# Editing a minibinder against a bacterial DUF2237 domain-containing protein

Target sequence: MMTAYRAVRTLLALYLKAAPVMAKNVLGTDLQDCSQDPLTGFFRDGCCHTGAEDVGLHIVCSQVTAEFLEFSKSVGNDLSTPHPEFGFPGLKPGNRWCLCALRWKEAFEAGVAPSVVLEATHISTLEFIDLEDLQEHAVDG

Starting binder: MKEELEILFYLMRLARRDPSIKKVVEEYLKSIEDEKIREKLIKIYNFYEYLKKNDGGDSPMGPVFLAYIKEVLQ

The two are predicted to dock like this:
């Protein structure tokens, strides 16, 4: 039962223990802060860091629009309604937020993706979204 | 318990991309020999699935999910 399971556990543990790396953005430079107000990030430190607990991959620093917020609500990801019981402030147009990569991709495929702050977007986003597509949605660009 | 939890999170991440991996997550949880560890990880997994199903799950989930993990592991 457990020999193959234990080997998998050991290999995964070694993989997850790999030496820390400086967090990088999609441009290959140091990951910058996304927003301190609203205070964003999976770890609520203002930065789109990620880690093992971040199953959703909250890695895309997005500047949300009214159109995106309405779309997101319509597909079951309501970001407008505050949830003070969970420490979620509710977002307004112009706010920057570390959005889940797959939710950004969903909006992109629907033609309503919010703007992206490239320097504040974690490099792992490139596993889901091409850099060219992110650049087309870059803030100021 | 750290290893078991990290394995759970990795499998859950894979299951987001490939729903067929959800069965692998469930079999992994069943395979955990320590009953106390298994019960805690099942609670964490079930809460993640609740968040995903009931409130859009992914975007506000970080602080809520992290707080629940901390509560369960207390």
């Amino acid at each position: 039962m457990m020999t193959a399971y234990r080997a998998v556990r050991t290999l995964l543990a070694l993989y997850l223990k790999a030496a820390p790396v400086m967090a990088k953005n999609v441009l290959g430079t140091d990951l910058q802060d996304c927003s301190q107000d609203p205070l964003t990030g999976f770890f609520r430190d203002g930065c789109c860091h990620t880690g093992a607990e971040d199953v959703g991959l909250h890695i895309v620093c997005s500047q949300v629009t009214a159109e995106f917020l309405e779309f997101s609500k319509s597909v079951g990801n309501d970001l407008s309604t505050p949830h003070p019981e969970f420490g979620f402030p509710g977002l307004k147009p112009g706010n920057r937020w570390c959005l889940c990569a797959l939710r950004w991709k969903e909006a992109f495929e629907a033609g309503v993706a919010p703007s992206v702050v490239l320097e504040a977007t974690h490099i792992s986003t490139l596993e889901f979204i091409d850099l060219e597509d992110l650049q087309e949605h870059a803030v100021d660009g | 318990m750290k290893e078991e939890l990290e394995i759970l999170f990795y499998l859950m991440r894979l299951a987001r991309r490939d729903p067929s991996i959800k069965k692998v997550v469930e079999e992994y949880l069943k395979s955990i020999e320590d009953e106390k560890i298994r019960e805690k990880l099942i609670k964490i997994y079930n809460f993640y699935e609740y968040l995903k199903k009931n409130d859009g799950g992914d975007s506000p989930m970080g602080p809520v999910f992290l707080a629940y993990i901390k509560e369960v592991l207390q």

All structures and binding effects described here are predicted by computation, not measured.

## Candidate 1: S59H/L66Q

Q: The binder's loop residue S59 grazes target residues including L79 and W97, while L66, in helix 4, rests against the target's F42, F43 and E53. What do histidine and glutamine do here?

A: They are predicted to weaken binding, so the starting design remains the current lead. No reliable pose emerges. Polar glutamine may suit the target's phenylalanines poorly, but either edit could be responsible.

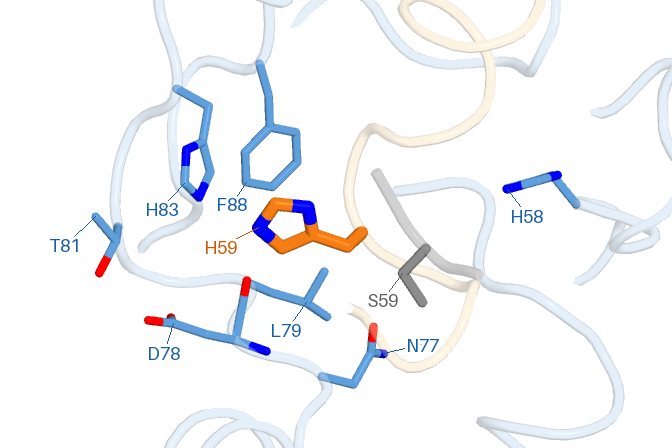
S59H overlaid on the earlier pose near target H58, N77 and L79, with the old side chain gray, the new one orange and target residues blue. The close-ups each come from a single predicted structure, whose polar contacts are dashed; only those that persist from model to model count as bonds in the text.

## Candidate 2: I7E/Y10E

Q: In the binder's helix 1, I7 has no stable target contact and Y10 leans on the target's L12. What if both become glutamate?

A: Predicted affinity is about the same, and neither edit is kept. Neither glutamate settles against the target. The binder's R13 loses its hydrogen bond to target G51 but picks up V55. This edge of the interface seems to contribute little.

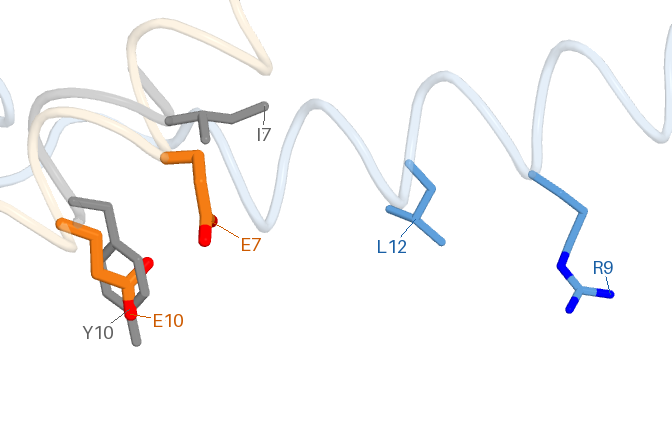
I7E/Y10E with the target's R9 and L12.

## Candidate 3: S59Y

Q: The binder's S59 only brushes the target around L79 and W97. How does a tyrosine fare?

A: The edit is predicted to be harmless but no help, and is set aside. The ring lies against the target's L79, F88 and W97, so there is room for bulk. These new contacts do not explain the lack of gain.

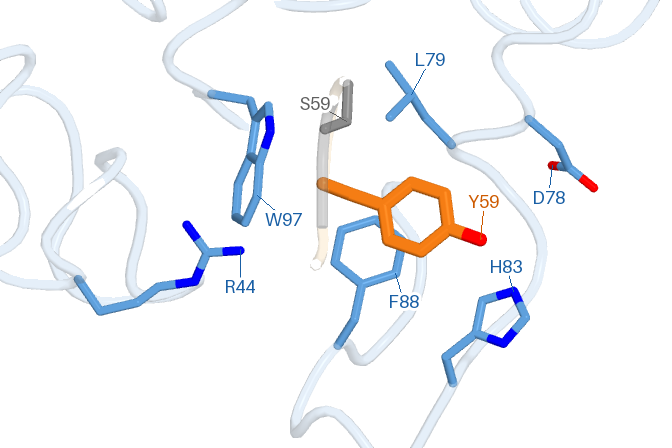
S59Y near target L79, F88 and W97, with the old binder overlaid on the new pose.

## Candidate 4: P63D

Q: The binder's P63, early in helix 4, sits against the target's R44. What happens with aspartate?

A: Predicted affinity is lower, and the edit is dropped. Although aspartate could in principle pair with arginine, the binder finds no dependable pose. Proline's rigidity or nonpolar ring may matter more than a charge match.

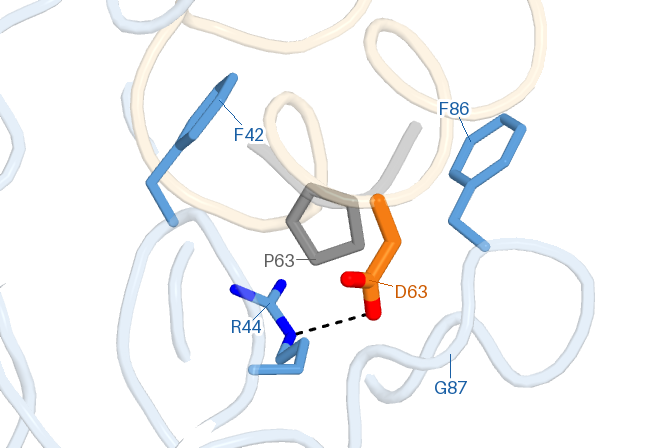
P63D with the target's F42, R44 and F86.

## Candidate 5: R13I/E33P

Q: The binder's R13, in helix 1, hydrogen-bonds to the backbone of target G51 and touches L57. Its loop residue E33 makes no lasting contact. What do isoleucine and proline bring?

A: The pair is predicted to be harmful and is discarded. The pose becomes uncertain. Isoleucine cannot make arginine's side-chain hydrogen bonds, though the proline might also disturb the binder's fold.

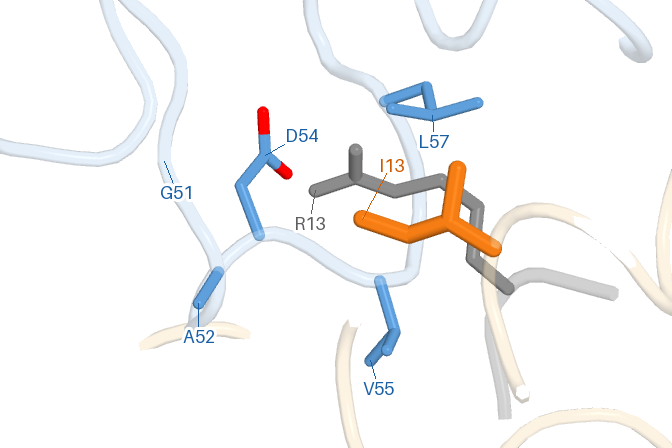
R13I with the target's G51, A52 and L57.

## Candidate 6: R16K/L66E

Q: The binder's R16, in helix 1, lies on target V55 and G56, and its L66 on target F42, F43 and E53. What follows from lysine and glutamate?

A: Predicted affinity is much lower, so the current lead stands. No trustworthy pose is found. Glutamate would put a negative charge beside the target's E53 and its aromatic neighbours, a likelier culprit than the conservative R16K, though the two are not separated.

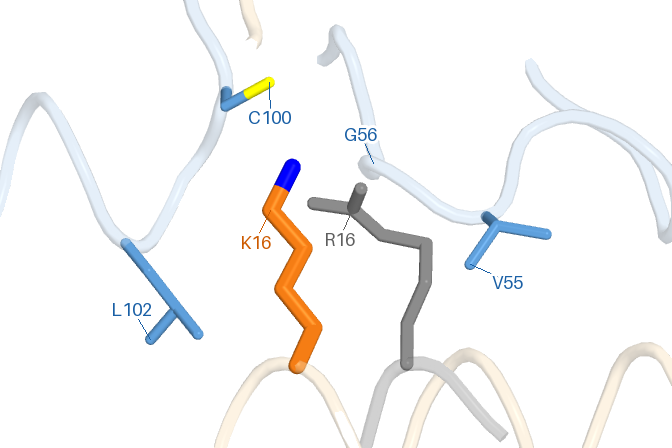
R16K with the target's V55, G56 and L102.

## Candidate 7: D55Y/M61P

Q: The binder's D55, ending helix 3, hardly reaches the target's G76, and M61 in the following loop has no consistent contact. What about tyrosine and proline?

A: Together they are predicted to strengthen binding greatly, and this becomes the current lead. Y55 nestles against the target's H83 and F86, while P61 makes no regular contact. The binder's D58 gains target L79, and S59 takes over target F88 from P60. Ring packing is a plausible cause, and proline may stiffen the loop, but this candidate cannot divide the credit.

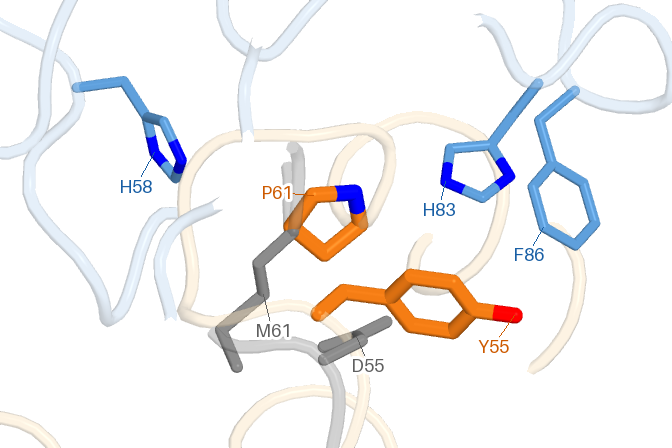
D55Y/M61P with the target's H58, H83 and F86.

## Candidate 8: F65H

Q: In helix 4, the binder's F65 skims the target's F42, E53 and V55. How does histidine compare?

A: Predicted affinity is higher, and H65 joins the current lead. It takes over contact with target F42 from the binder's L66. The binder's Y48 now hydrogen-bonds to the backbone of target E53, and the backbone of S59 to target R44. Binder P63 moves from target R44 to F43, and R16 loses target G56. The smaller, more polar ring may let this region seat better.

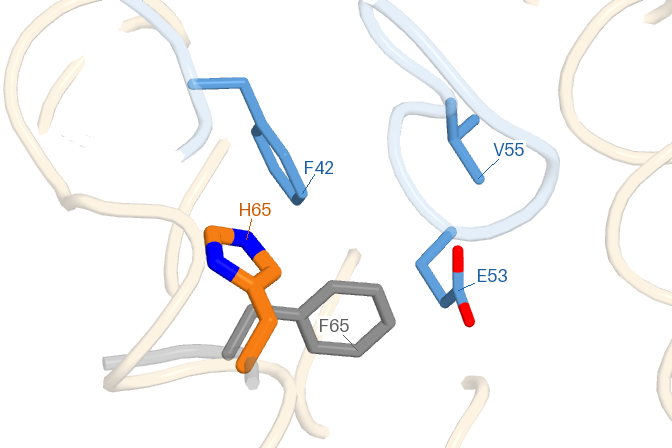
F65H with the target's F42, E53 and V55.

## Candidate 9: D58V/S59A

Q: The binder's loop residue D58 hydrogen-bonds to target N77, W97 and C100 and fits against L79 and L99. Its neighbour S59 bonds to target R44 through its backbone and touches F88. What if they become valine and alanine?

A: The edits are predicted to weaken binding sharply and are not kept. V58 touches target L79 and F88 but makes none of aspartate's hydrogen bonds. A59 keeps the R44 bond and loses F88. Nonpolar contact apparently cannot replace the network around D58, although S59A may contribute.

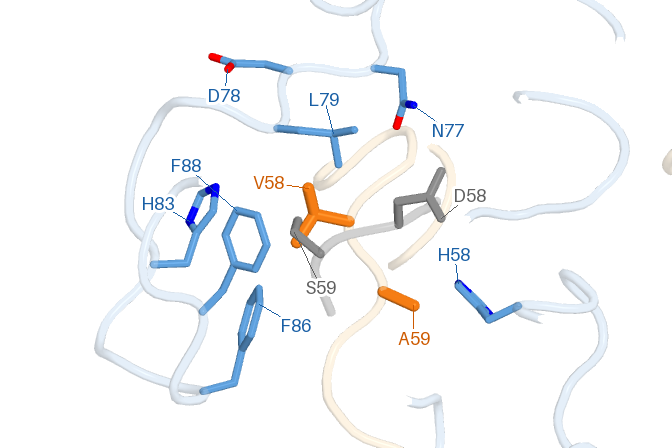
D58V/S59A with the target's N77, L79 and F88.

## Candidate 10: Y55H/L66K

Q: The binder's Y55 lies against target H83 and F86, and its L66 against target F43 and E53. What is the effect of histidine and lysine?

A: Predicted affinity falls, leaving the current lead in place. H55 retains only target F86, and K66 only F43, with no salt bridge to E53. Both positions lose packing, so either may account for the drop.

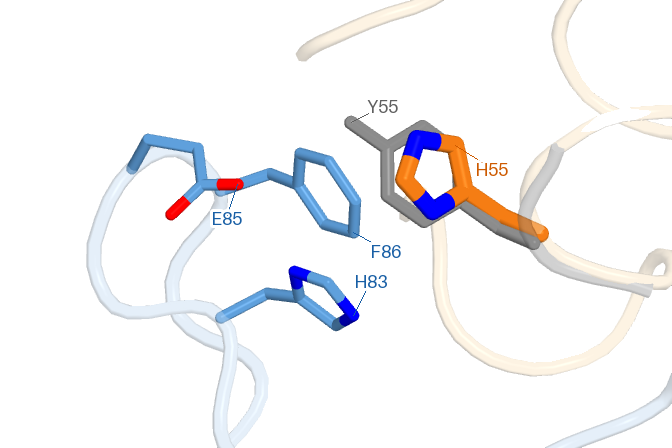
Y55H with the target's H83, E85 and F86.

## Candidate 11: D58F/S59R

Q: The binder's D58 bonds to target N77, W97 and C100, and S59 meets target R44 and F88. How do the larger phenylalanine and arginine fare?

A: This pair is predicted to be very harmful and is dropped. F58 contacts only target F88, and R59 brings a positive charge near the target's R103. The backbone bond from binder G57 to target H58 also disappears. Lost hydrogen bonds and charge repulsion probably both count.

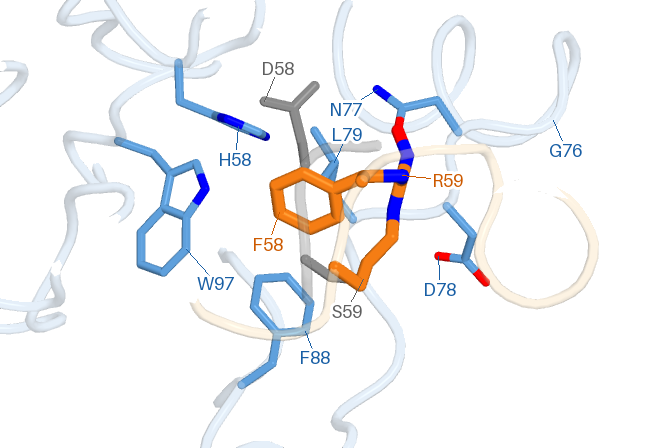
D58F/S59R with the target's H58, N77 and F88.

## Candidate 12: R13E/L66D

Q: The binder's R13 bonds to the backbone of target G51 and A52, and L66 covers target F43 and E53. What if both turn acidic?

A: Binding is predicted to weaken greatly, and the current lead is unchanged. The binder has no convincing pose. Glutamate cannot donate hydrogen bonds to backbone carbonyls, and both new charges would face the target's acidic E53–D54 loop, so either edit could be unfavorable.

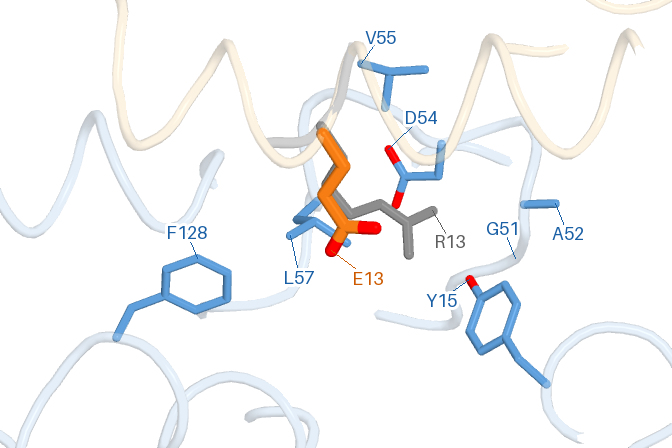
R13E overlaid on the earlier pose near the target's G51, A52 and D54.

## Candidate 13: E6S/D58F

Q: The binder's E6, in helix 1, touches the target's L16, while D58 bonds to target N77, W97 and C100. What do serine and phenylalanine do?

A: Predicted affinity is far lower, and both edits are discarded. S6 only grazes target L12 and L16, and F58 scarcely meets N77 and L79. The binder's G57 and S59 lose their backbone bonds too. Large losses with different partner edits point to D58 as the common cause, though it is never changed alone.

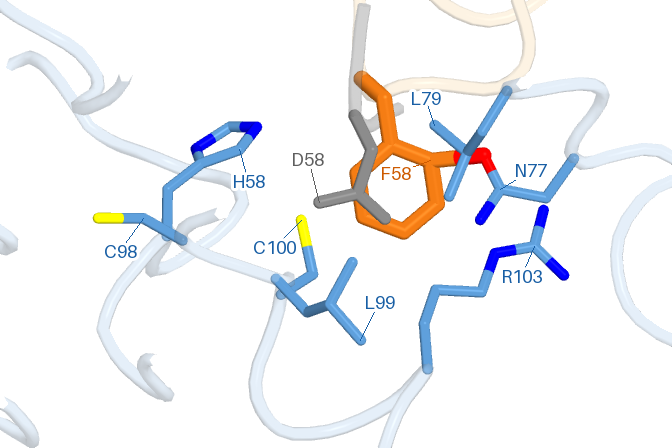
D58F with the target's N77, L79 and C100.

## Candidate 14: Y55D

Q: The binder's Y55 rests on the target's H83 and F86. What happens if it returns to aspartate while P61 stays?

A: The reversal is predicted to weaken binding substantially, so tyrosine stays. D55 merely brushes target G76, N77 and F86, although binder P63 regains target R44. This single edit shows that Y55 matters in its own right, probably because its ring reaches and covers the target's rings.

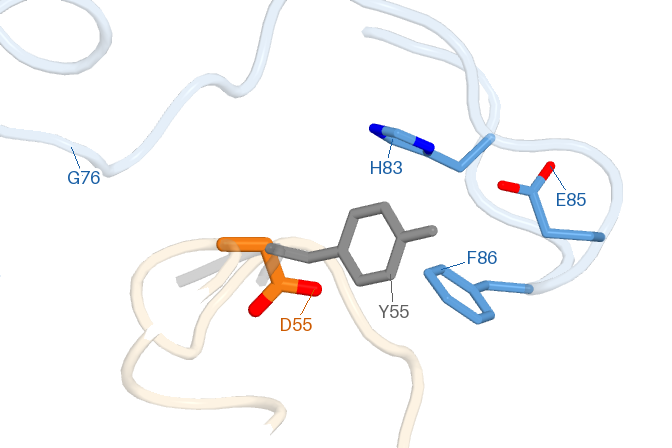
Y55D with the target's G76, H83 and F86.

## Candidate 15: F9L/Y55N

Q: The binder's F9, in helix 1, lies over target A52, E53 and V55, and its Y55 meets target H83 and F86. How do leucine and asparagine compare?

A: Predicted affinity drops steeply, and neither edit is kept. L9 preserves phenylalanine's contacts, but N55 holds only target F86. The binder's G57 and D58 lose hydrogen bonds to target H58 and N77, respectively. Removing tyrosine is the likelier cause, perhaps because it also supports the adjoining loop.

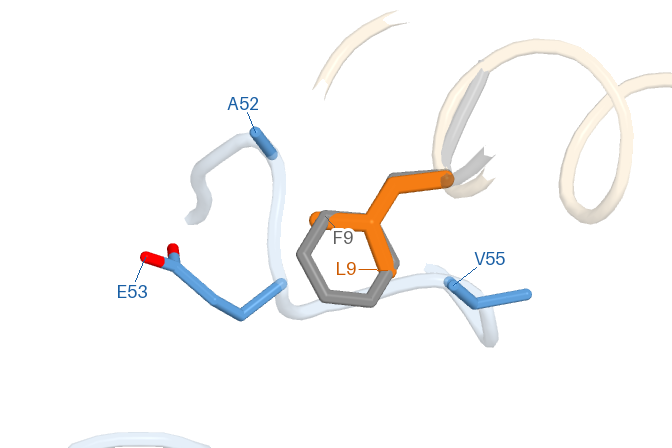
F9L with the target's A52, E53 and V55.

## Candidate 16: K52Q/V64L

Q: The binder's K52, in helix 3, sits near the target's like-charged R103, and V64, in helix 4, just reaches target F86. What do glutamine and leucine change?

A: They are predicted to be helpful, and this becomes the current lead. Neutral Q52 touches target R103 only lightly, while the longer L64 packs against F86. Relieved repulsion and fuller nonpolar contact could each contribute.

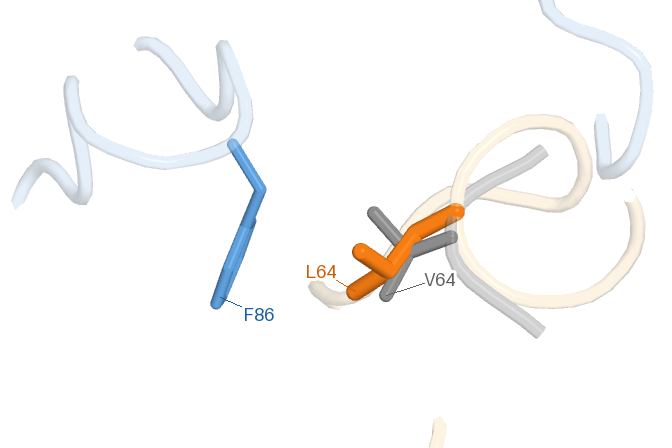
V64L with the target's F86.

## The resulting design

Candidate 16 is the best overall. It carries K52Q/D55Y/M61P/V64L/F65H, with a confidently modelled interface and much higher predicted affinity than the start.

Final binder: MKEELEILFYLMRLARRDPSIKKVVEEYLKSIEDEKIREKLIKIYNFYEYLQKNYGGDSPPGPLHLAYIKEVLQ

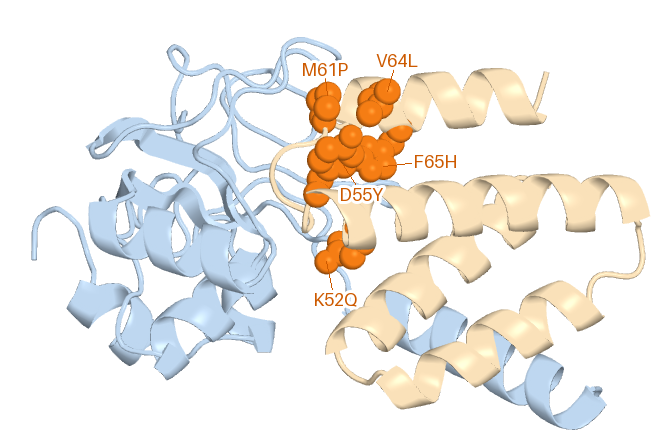
The final complex, with the target pale blue, the binder pale orange and side chains that differ from the start as orange spheres.

## What this target wants

The predictions favor tyrosine at binder position 55, against the target's H83 and F86, and aspartate at 58, hydrogen-bonded to target N77, W97 and C100. They favor histidine over phenylalanine at 65, beside target F42, and proline over aspartate at 63.

Evidence from paired edits is less direct. It supports arginine at 13 for the backbone around target G51, leucine at 64 and 66 for target F86 and F43, and a neutral residue at 52 near target R103. The binder's F9, M12, R16 and Y48 surround target V55, but their individual value is untested. Positions 7 and 10 appear tolerant.

The predictions argue against small polar residues at 55, hydrophobic replacements at 58, polar or charged residues at 66, and positive charge near the target's R103.